# Meeting a Charged, Greasy Helical Face

Our target is a toxin of the RelE/ParE family from Myxococcia, and the site we want to cover poses a mixed chemical problem. Its helices present a greasy strip, but basic and acidic side chains crowd around it. A binder has to bury oily surface there while giving each nearby charge an acceptable neighbor. The binder is a 92-residue helical miniprotein.

Target sequence: MTRYRILPPAKEELRNASRWYEEQREGLGHVLLDEFEERLGLALEQPQAGTIVGVTARGLPIRRHRLRRFARYSILMFVDEDGTPTVLAFSHSSRDPEHWKDRIR

Starting binder sequence: MERLDRLAEEARELARRTSRAFNRGDRERGRRLLEEFKRRAEEAAEAARDLGPEGRAIARRLKNAQRFIALLANIDGTLDLDDDEFWESVLR

Folding the sequences together gives this model.
């Protein structure tokens, strides 16, 4: 079992997105969560994948991984200094591209 | 509605126990409790479906919450399932 970290604001974003899609169609929130988990797993297998969209204060690259079916959503993550993959945002494309900047140092 | 309330309370208590088990590092117990939580949440969802359109909406929210919690248990290893605001949003 691979250890990850998801920051609280990213958990809230994921929960809200999942709930919104489930309200649109029964089961659609489940599909979103399945794709999130699948995309995150792929990102871990390919640590150089994804578009670099920023760096932490300590210079760690922040990478964006777009979902496939839910293409308006992206996982923003970096690998922390202790080697732990950390999801800092589950970002909708309609938001300010820098809405997550205050979540990192 | 009485049956749904009882089943929902049981599911919520199992979620709390699941959270405590994972937070103490007892992953085997955490996984067992998570499976029991899934079963209780499905029972609550079935009971909710019998209550008409509003009940069917509650059932969808319960199943979605169940999936979300399972994902967090698999990924984060730390769970905060004592969040009353979260559970109010699921059951209302």
């Amino acid at each position: 079992m691979t250890r990850y970290r998801i920051l609280p604001p990213a958990k809230e974003e994921l929960r809200n997105a999942s709930r919104w899609y489930e309200e649109q169609r029964e089961g659609l929130g489940h599909v979103l969560l399945d794709e999130f988990e699948e995309r995150l797993g792929l990102a871990l297998e390919q640590p150089q994948a994804g578009t670099i969209v920023g760096v932490t204060a300590r210079g760690l690259p922040i990478r964006r991984h777009r979902l496939r079916r839910f293409a308006r959503y992206s996982i923003l993550m970096f690998v922390d200094e202790d080697g732990t993959p950390t999801v800092l945002a589950f970002s909708h494309s309609s938001r300010d591209p820098e809405h997550w900047k205050d979540r990192i140092r | 509605m009485e049956r749904l309330d009882r089943l929902a309370e049981e599911a919520r208590e199992l979620a709390r126990r699941t959270s405590r088990a994972f937070n103490r590092g007892d992953r085997e117990r955490g996984r067992r409790l998570l499976e029991e939580f899934k079963r209780r949440a499905e029972e609550a969802a079935e009971a909710a479906r019998d209550l008409g359109p509003e009940g069917r909406a509650i059932a969808r929210r319960l199943k979605n919450a169940q999936r979300f919690i399972a994902l967090l248990a698999n990924i984060d290893g730390t769970l905060d399932l004592d969040d009353d605001e979260f559970w109010e949003s699921v059951l209302r």

On the target, Leu14, Leu33 and Phe36 form much of the greasy strip. Lys11, Arg15 and Arg19 supply positive charge, Glu22, Glu26, Asp34 and Glu37 negative charge, and Tyr4 and Ile6 sit on a neighboring loop. The binder answers mostly with its helix 3, helped by the following loop and helix 4.

Nothing here has been measured in a laboratory: the structures are computed, and each effect is called from how a prediction model scores the interface. Each design changes the working design, meaning the best one so far, and replaces it only if it scores better. Try to guess each outcome before you hear it.

## Helix 3 across the target's helices

We begin with asparagine 64 to glycine and threonine 78 to aspartate. Binder Asn64, on helix 3, hydrogen-bonds to target Ser18 and packs against Ser18 and Glu22. Thr78, in the loop after that helix, only grazes Lys11. Computed binding goes down, and the working design stays. Gly64 retains just a faint touch on His30, and Asp78 finds no steady partner, although binder Leu71 gains packing on Glu37. Glycine has no side chain to replace asparagine's polar contact, which probably contributes to the loss.

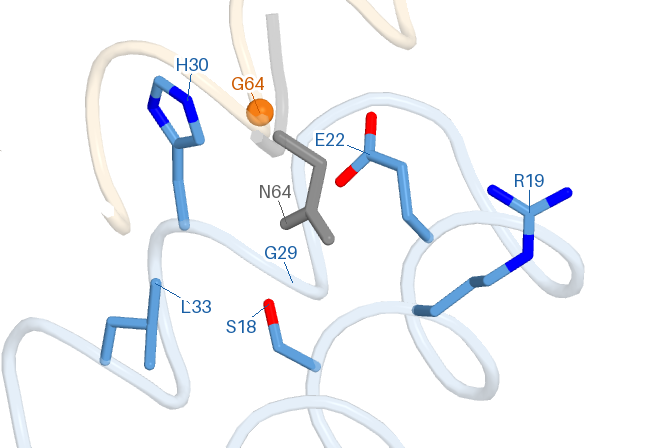
Asparagine 64 to glycine, with the old side chain gray, the new one orange, and target residues including Ser18, Glu22 and His30 blue. Each close-up shows one of several predicted models, with close polar atoms joined by dashes; a bond that most other predictions lack is treated as absent in the text.

The next design pairs phenylalanine 68 to leucine with leucine 72 to tyrosine, both on helix 3. Phe68 packs on the target's Leu14, Arg15 and Leu33, while Leu72 packs on Lys11. Predicted affinity decreases sharply, so neither substitution is kept. The model no longer settles on a firm placement, leaving no new contacts to read. Leucine lacks phenylalanine's aromatic ring, and tyrosine is bulkier than leucine; either change could disturb the fit, and the pair doesn't separate them.

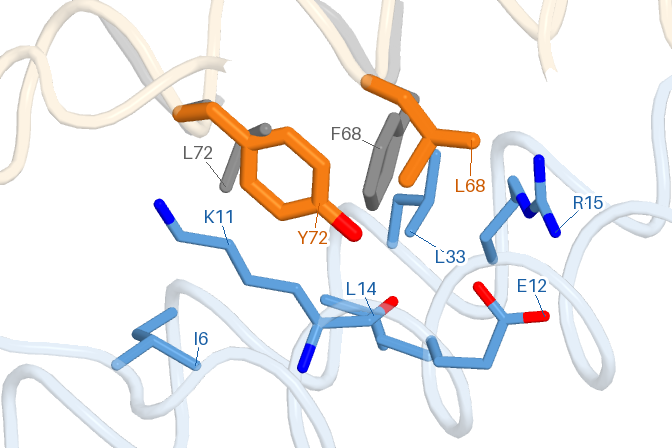
Phenylalanine 68 to leucine and leucine 72 to tyrosine, near target residues including Lys11, Leu14, Arg15 and Leu33.

Now consider arginine 67 to valine with asparagine 74 to histidine. Arg67 packs on the target's His30 and Leu33 and forms salt bridges with Asp34 and Glu37. Asn74, further along helix 3, makes only slight contact with Met1, Thr2 and Glu37. This design underperforms in silico by a wide margin, and the working design is unchanged. Its placement is uncertain, but valine cannot form arginine's salt bridges, a likely part of the cost.

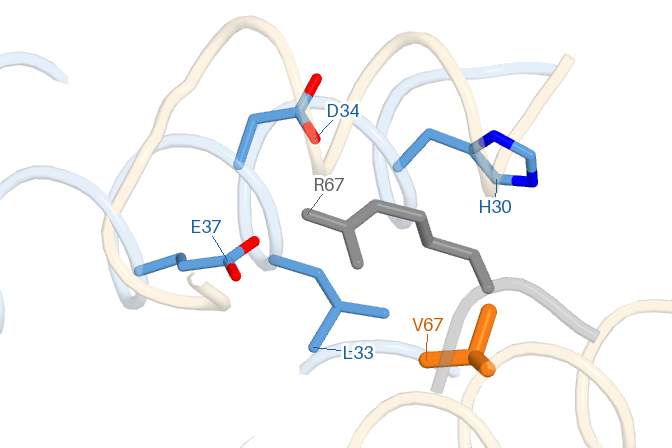
Arginine 67 to valine, laid onto the earlier design's pose, near target residues His30, Leu33, Asp34 and Glu37.

Arginine 27 to histidine comes together with lysine 63 to alanine. Arg27, on helix 2, has no steady contact with the target; Lys63, on helix 3, reaches His30 through a backbone hydrogen bond. Computed binding goes down, and both substitutions are dropped. His27 just brushes target Arg3, and Ala63 keeps the same backbone bond. The listed contacts don't account for the drop.

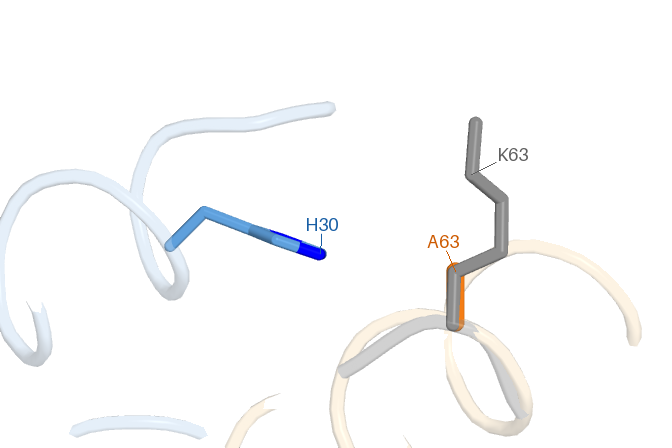
Lysine 63 to alanine, near target residue His30.

Asparagine 64 to arginine joins arginine 67 to glutamate. As before, Asn64 contacts Ser18 and Glu22, and Arg67 pairs with the acidic Asp34 and Glu37. Predicted affinity falls steeply, and the working design remains in place. With no dependable pose, we can only infer that Glu67 would put negative charge where the target is already negative. The effect of Arg64 can't be separated from it.

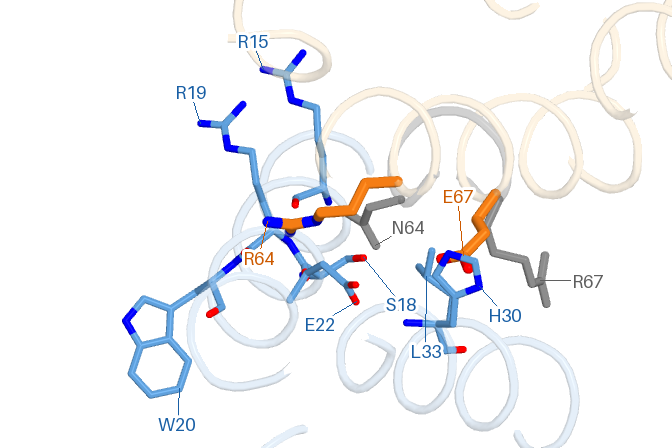
Asparagine 64 to arginine and arginine 67 to glutamate, laid onto the earlier design's pose, near target residues including Ser18, Glu22, His30 and Leu33.

## The loop-facing end of helix 3 and its flanks

Three helix 3 substitutions arrive together: phenylalanine 68 to tyrosine, isoleucine 75 to leucine, and aspartate 76 to serine. Phe68 packs on the target's Leu14, Arg15 and Leu33; Ile75 packs on Tyr4 and Ile6; Asp76 holds a salt bridge with Lys11. The design outperforms its predecessor in silico, and all three carry forward. Tyr68 keeps the packing and adds a hydrogen bond to the backbone of Lys11. Leu75 now also packs on Phe36 and shares a backbone-to-backbone hydrogen bond with Tyr4, while Ser76 packs on Ile6. Contacts by Lys63 to His30 and Ser89 to Arg19 disappear, as does the Asp76 salt bridge. Tyrosine's added hydroxyl on a retained aromatic ring may help, but the gain belongs to the group.

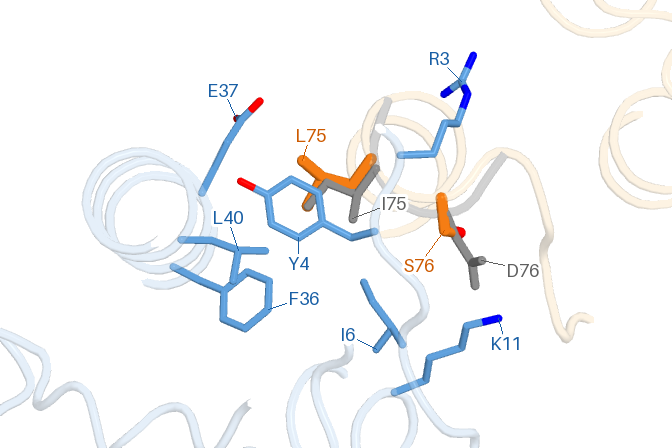
Isoleucine 75 to leucine and aspartate 76 to serine, near target residues including Tyr4, Ile6, Lys11 and Phe36.

From this new working design, we take asparagine 74 to glutamine and aspartate 80 to tryptophan. Asn74 now hydrogen-bonds to Arg3 through its backbone and also to Glu37; Asp80, in the loop, forms a salt bridge with Lys11. Computed binding goes down drastically, and the substitutions are set aside. The pose is too uncertain to show replacement contacts. Tryptophan cannot supply aspartate's negative charge to Lys11, a plausible contributor, though glutamine's longer side chain may matter too.

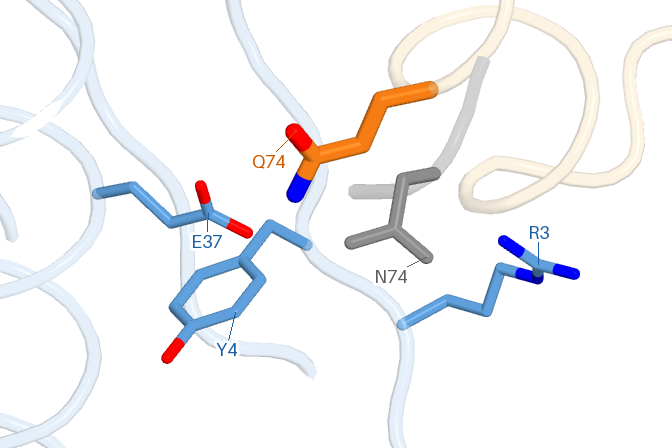
Asparagine 74 to glutamine, laid onto the earlier design's pose, near target residues Arg3, Tyr4 and Glu37.

Another trio spreads across the flanks: arginine 27 to glutamine, asparagine 64 to aspartate, and serine 89 to glutamate. Arg27 lies close to the like-charged Arg3. Asn64 hydrogen-bonds to Ser18 and packs on Glu22 and His30, while Ser89, on helix 4, packs on Arg19 and bonds to it through its backbone. Predicted affinity is essentially level, so the working design stays. Gln27 hydrogen-bonds to Arg3, Asp64 gains a salt bridge with Arg15, and Glu89 gains one with Arg19. Against that, Asp64 sits near the acidic Glu22, and binder Asp83 loses its salt bridge with Arg15. The new attractions may simply be offset by these costs.

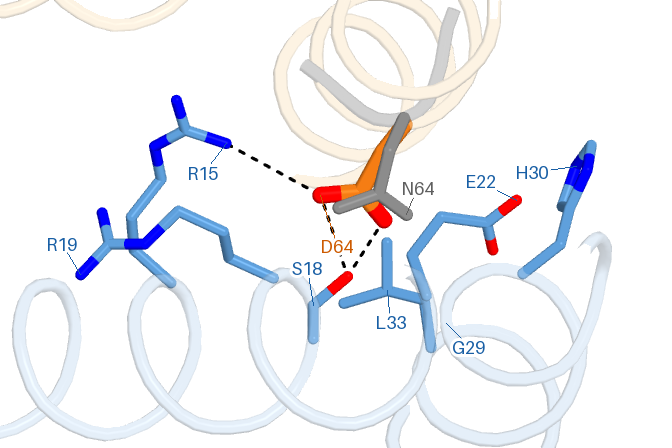
Asparagine 64 to aspartate, near target residues including Arg15, Ser18, Glu22 and His30.

Asparagine 74 to leucine is combined with aspartate 80 to asparagine. The original residues are those just described: Asn74 beside Arg3 and Glu37, Asp80 paired with Lys11. The design underperforms in silico, again by a large margin, and is not adopted. No trustworthy arrangement emerges. Leucine lacks a polar side chain to meet Glu37, and asparagine lacks aspartate's charge, so either loss could contribute.

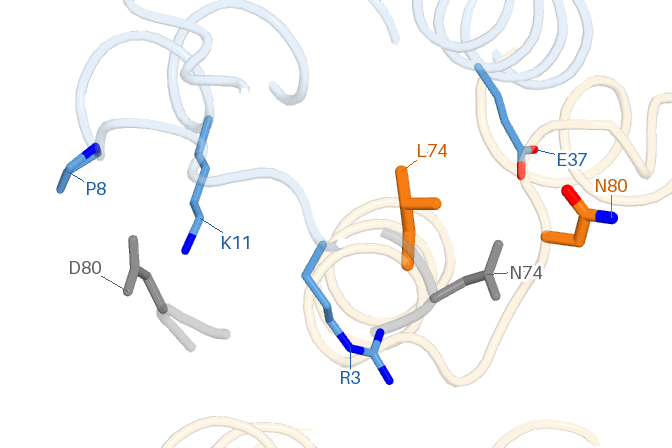
Asparagine 74 to leucine and aspartate 80 to asparagine, laid onto the earlier design's pose, near target residues including Arg3, Lys11 and Glu37.

## Along the length of helix 3

Here arginine 61 to glutamate accompanies leucine 75 to valine. Arg61 lies near the like-charged Arg19, whereas Leu75 packs on Tyr4, Ile6 and Phe36 and bonds backbone to backbone with Tyr4. Predicted affinity decreases heavily, and the working design holds. The interface is poorly defined, so the cause stays open. Valine is smaller than leucine and may fill this greasy spot less well, which is easier to reconcile with the loss than removing a like-charge neighbor.

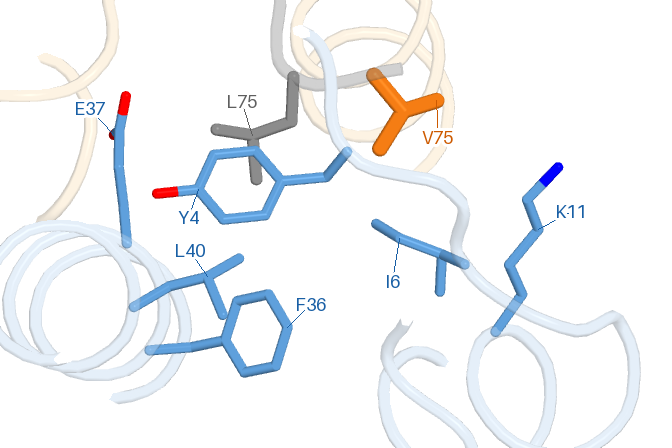
Leucine 75 to valine, laid onto the earlier design's pose, near target residues including Tyr4, Ile6 and Phe36.

Consider arginine 67 to lysine plus serine 76 to valine. Arg67 still packs on His30 and Leu33 and pairs with Asp34 and Glu37; Ser76 packs on Ile6. Computed binding goes down by a large amount, and neither change advances. The model gives no reliable view of the new contacts. Lysine preserves the positive charge, so charge alone does not explain the result, and valine's loss of polarity at 76 may be involved.

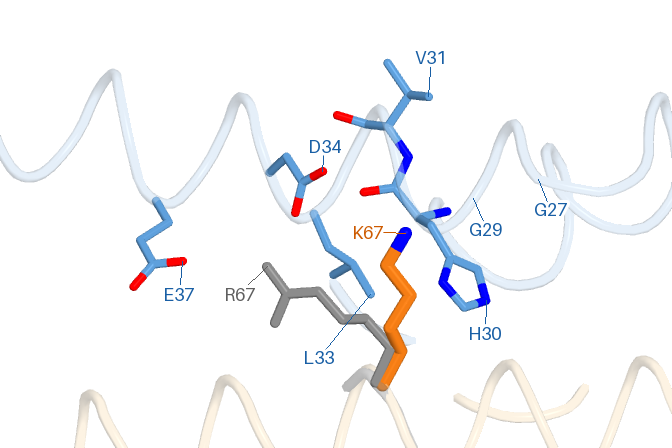
Arginine 67 to lysine, laid onto the earlier design's pose, near target residues including His30, Leu33, Asp34 and Glu37.

The next set is arginine 67 to histidine, threonine 78 to glutamate, and valine 90 to glutamate. Arg67 keeps the contacts just named, Thr78 lightly touches Lys11, and Val90, on helix 4, has no steady target contact. In silico, the design falls far behind, and the working design continues. Its pose is unsettled, and three simultaneous changes leave the source of the loss unresolved.

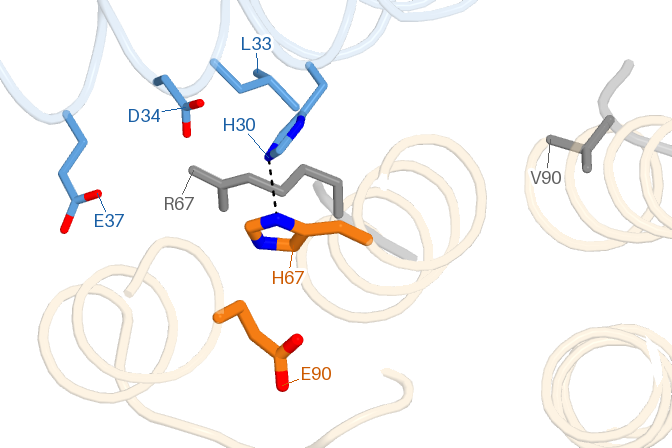
Arginine 67 to histidine and valine 90 to glutamate, near target residues His30, Leu33, Asp34 and Glu37.

Arginine 67 to histidine and threonine 78 to glutamate appear again, now with alanine 70 to phenylalanine. Ala70, on helix 3, has no steady contact with the target, while the other two original residues interact as before. Predicted affinity drops severely, and nothing is carried forward. With contacts unresolved, one possibility is that phenylalanine's much greater bulk disrupts the helix's surroundings, but the set doesn't isolate it.

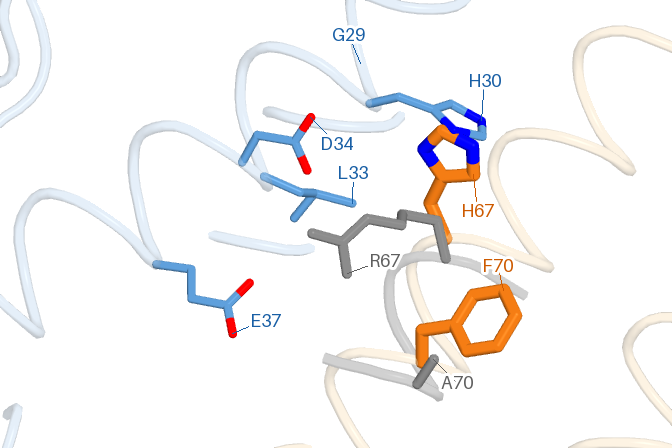
Arginine 67 to histidine and alanine 70 to phenylalanine, laid onto the earlier design's pose, near target residues including His30, Leu33 and Asp34.

Arginine 60 to isoleucine is tested with leucine 72 to valine. Arg60 packs on the acidic Glu26, and Leu72 packs on Lys11. The design underperforms in silico to a large degree, leaving the working design intact. No dependable contacts replace the old ones. Isoleucine gives up arginine's positive charge beside Glu26, a reasonable partial explanation, while the smaller valine may also cost packing.

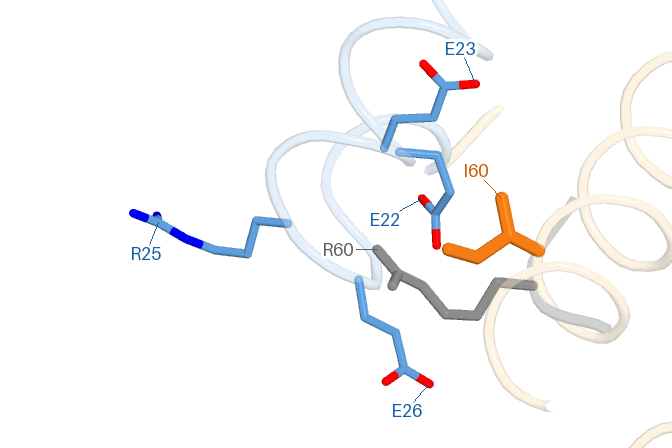
Arginine 60 to isoleucine, laid onto the earlier design's pose, near target residues Glu22, Glu23, Arg25 and Glu26.

## The polar cluster and the neighboring loop

Aspartate 50 to glutamate comes with arginine 67 to histidine. Asp50, on helix 2, has no steady target contact; Arg67 has its familiar packing and salt bridges. Computed binding goes up, and both substitutions join the working design. Glu50 remains out of contact. His67 packs on His30 and Leu33 and hydrogen-bonds to His30 and Asp34, although the salt bridges are gone and binder Asn74 loses its bond to Glu37. Histidine's polar aromatic ring may suit this mixed pocket, but its earlier appearances show that the result depends on its companions.

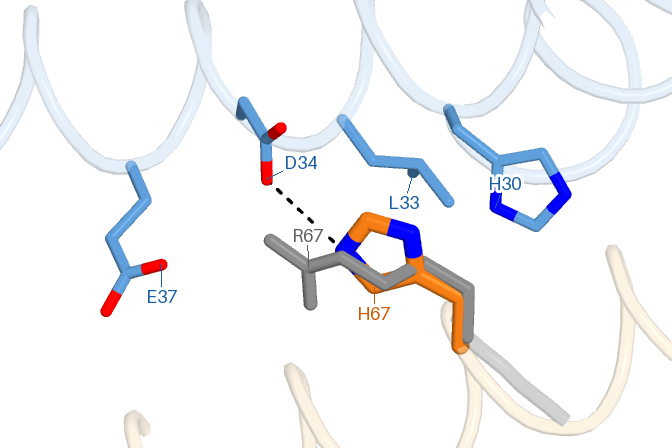
Arginine 67 to histidine, near target residues His30, Leu33, Asp34 and Glu37.

Leucine 4 to phenylalanine is paired with threonine 78 to glutamate. Leu4, on helix 1, has no steady target contact, whereas Thr78 now bonds to Lys11 through both its backbone and its side chain. The design outperforms the working design in silico and takes its place. Phe4 still doesn't meet the target, and Glu78 keeps only the backbone bond. These contacts don't explain the gain, nor can it be assigned to either substitution.

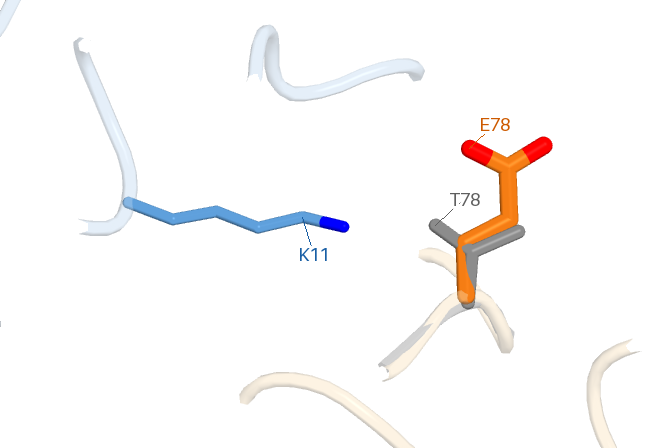
Threonine 78 to glutamate, near target residue Lys11.

That makes this the overall best design, with a predicted interface far stronger than the starting one.

Final binder sequence: MERFDRLAEEARELARRTSRAFNRGDRERGRRLLEEFKRRAEEAAEAARELGPEGRAIARRLKNAQHYIALLANLSGELDLDDDEFWESVLR

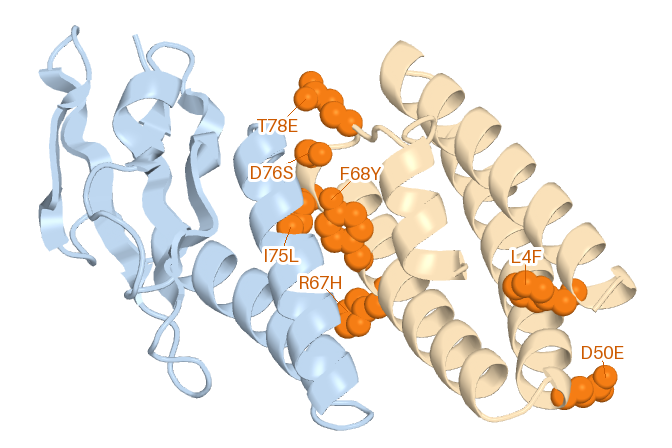
The whole final complex, with the target pale blue, the binder pale orange, and side chains that differ from the start shown as orange spheres.

## What this target wants from a binder

The predictions favor a helix 3 that places greasy side chains over the target's strip and polar ones at its edges. Position 68 favors an aromatic residue: tyrosine packs on Leu14, Arg15 and Leu33 while bonding to the Lys11 backbone. Leucine is favored at 75, over Tyr4, Ile6 and Phe36, and at 72, beside Lys11. Leu71 adds packing on Leu33 and Glu37, though it was never varied.

Around that core, asparagine serves position 64 well near Ser18 and Glu22; aspartate is tolerated in one combination, while designs with glycine or arginine there lose ground. Asparagine is also the safer choice at 74, and a small polar serine at 76. Arginine at 60 suits acidic Glu26, and aspartate at 80 is best kept near Lys11.

Position 67 needs the most care. Histidine features in the best design, but also in combinations that score poorly, while designs with valine, glutamate or lysine all fall far behind. Glutamate at 78 likewise depends on its setting. The main things to avoid are undersized or nonpolar replacements at contacts that need reach or polarity, and negative charge at 67, facing Asp34 and Glu37. Since most substitutions were made together, these are predicted preferences, not isolated effects.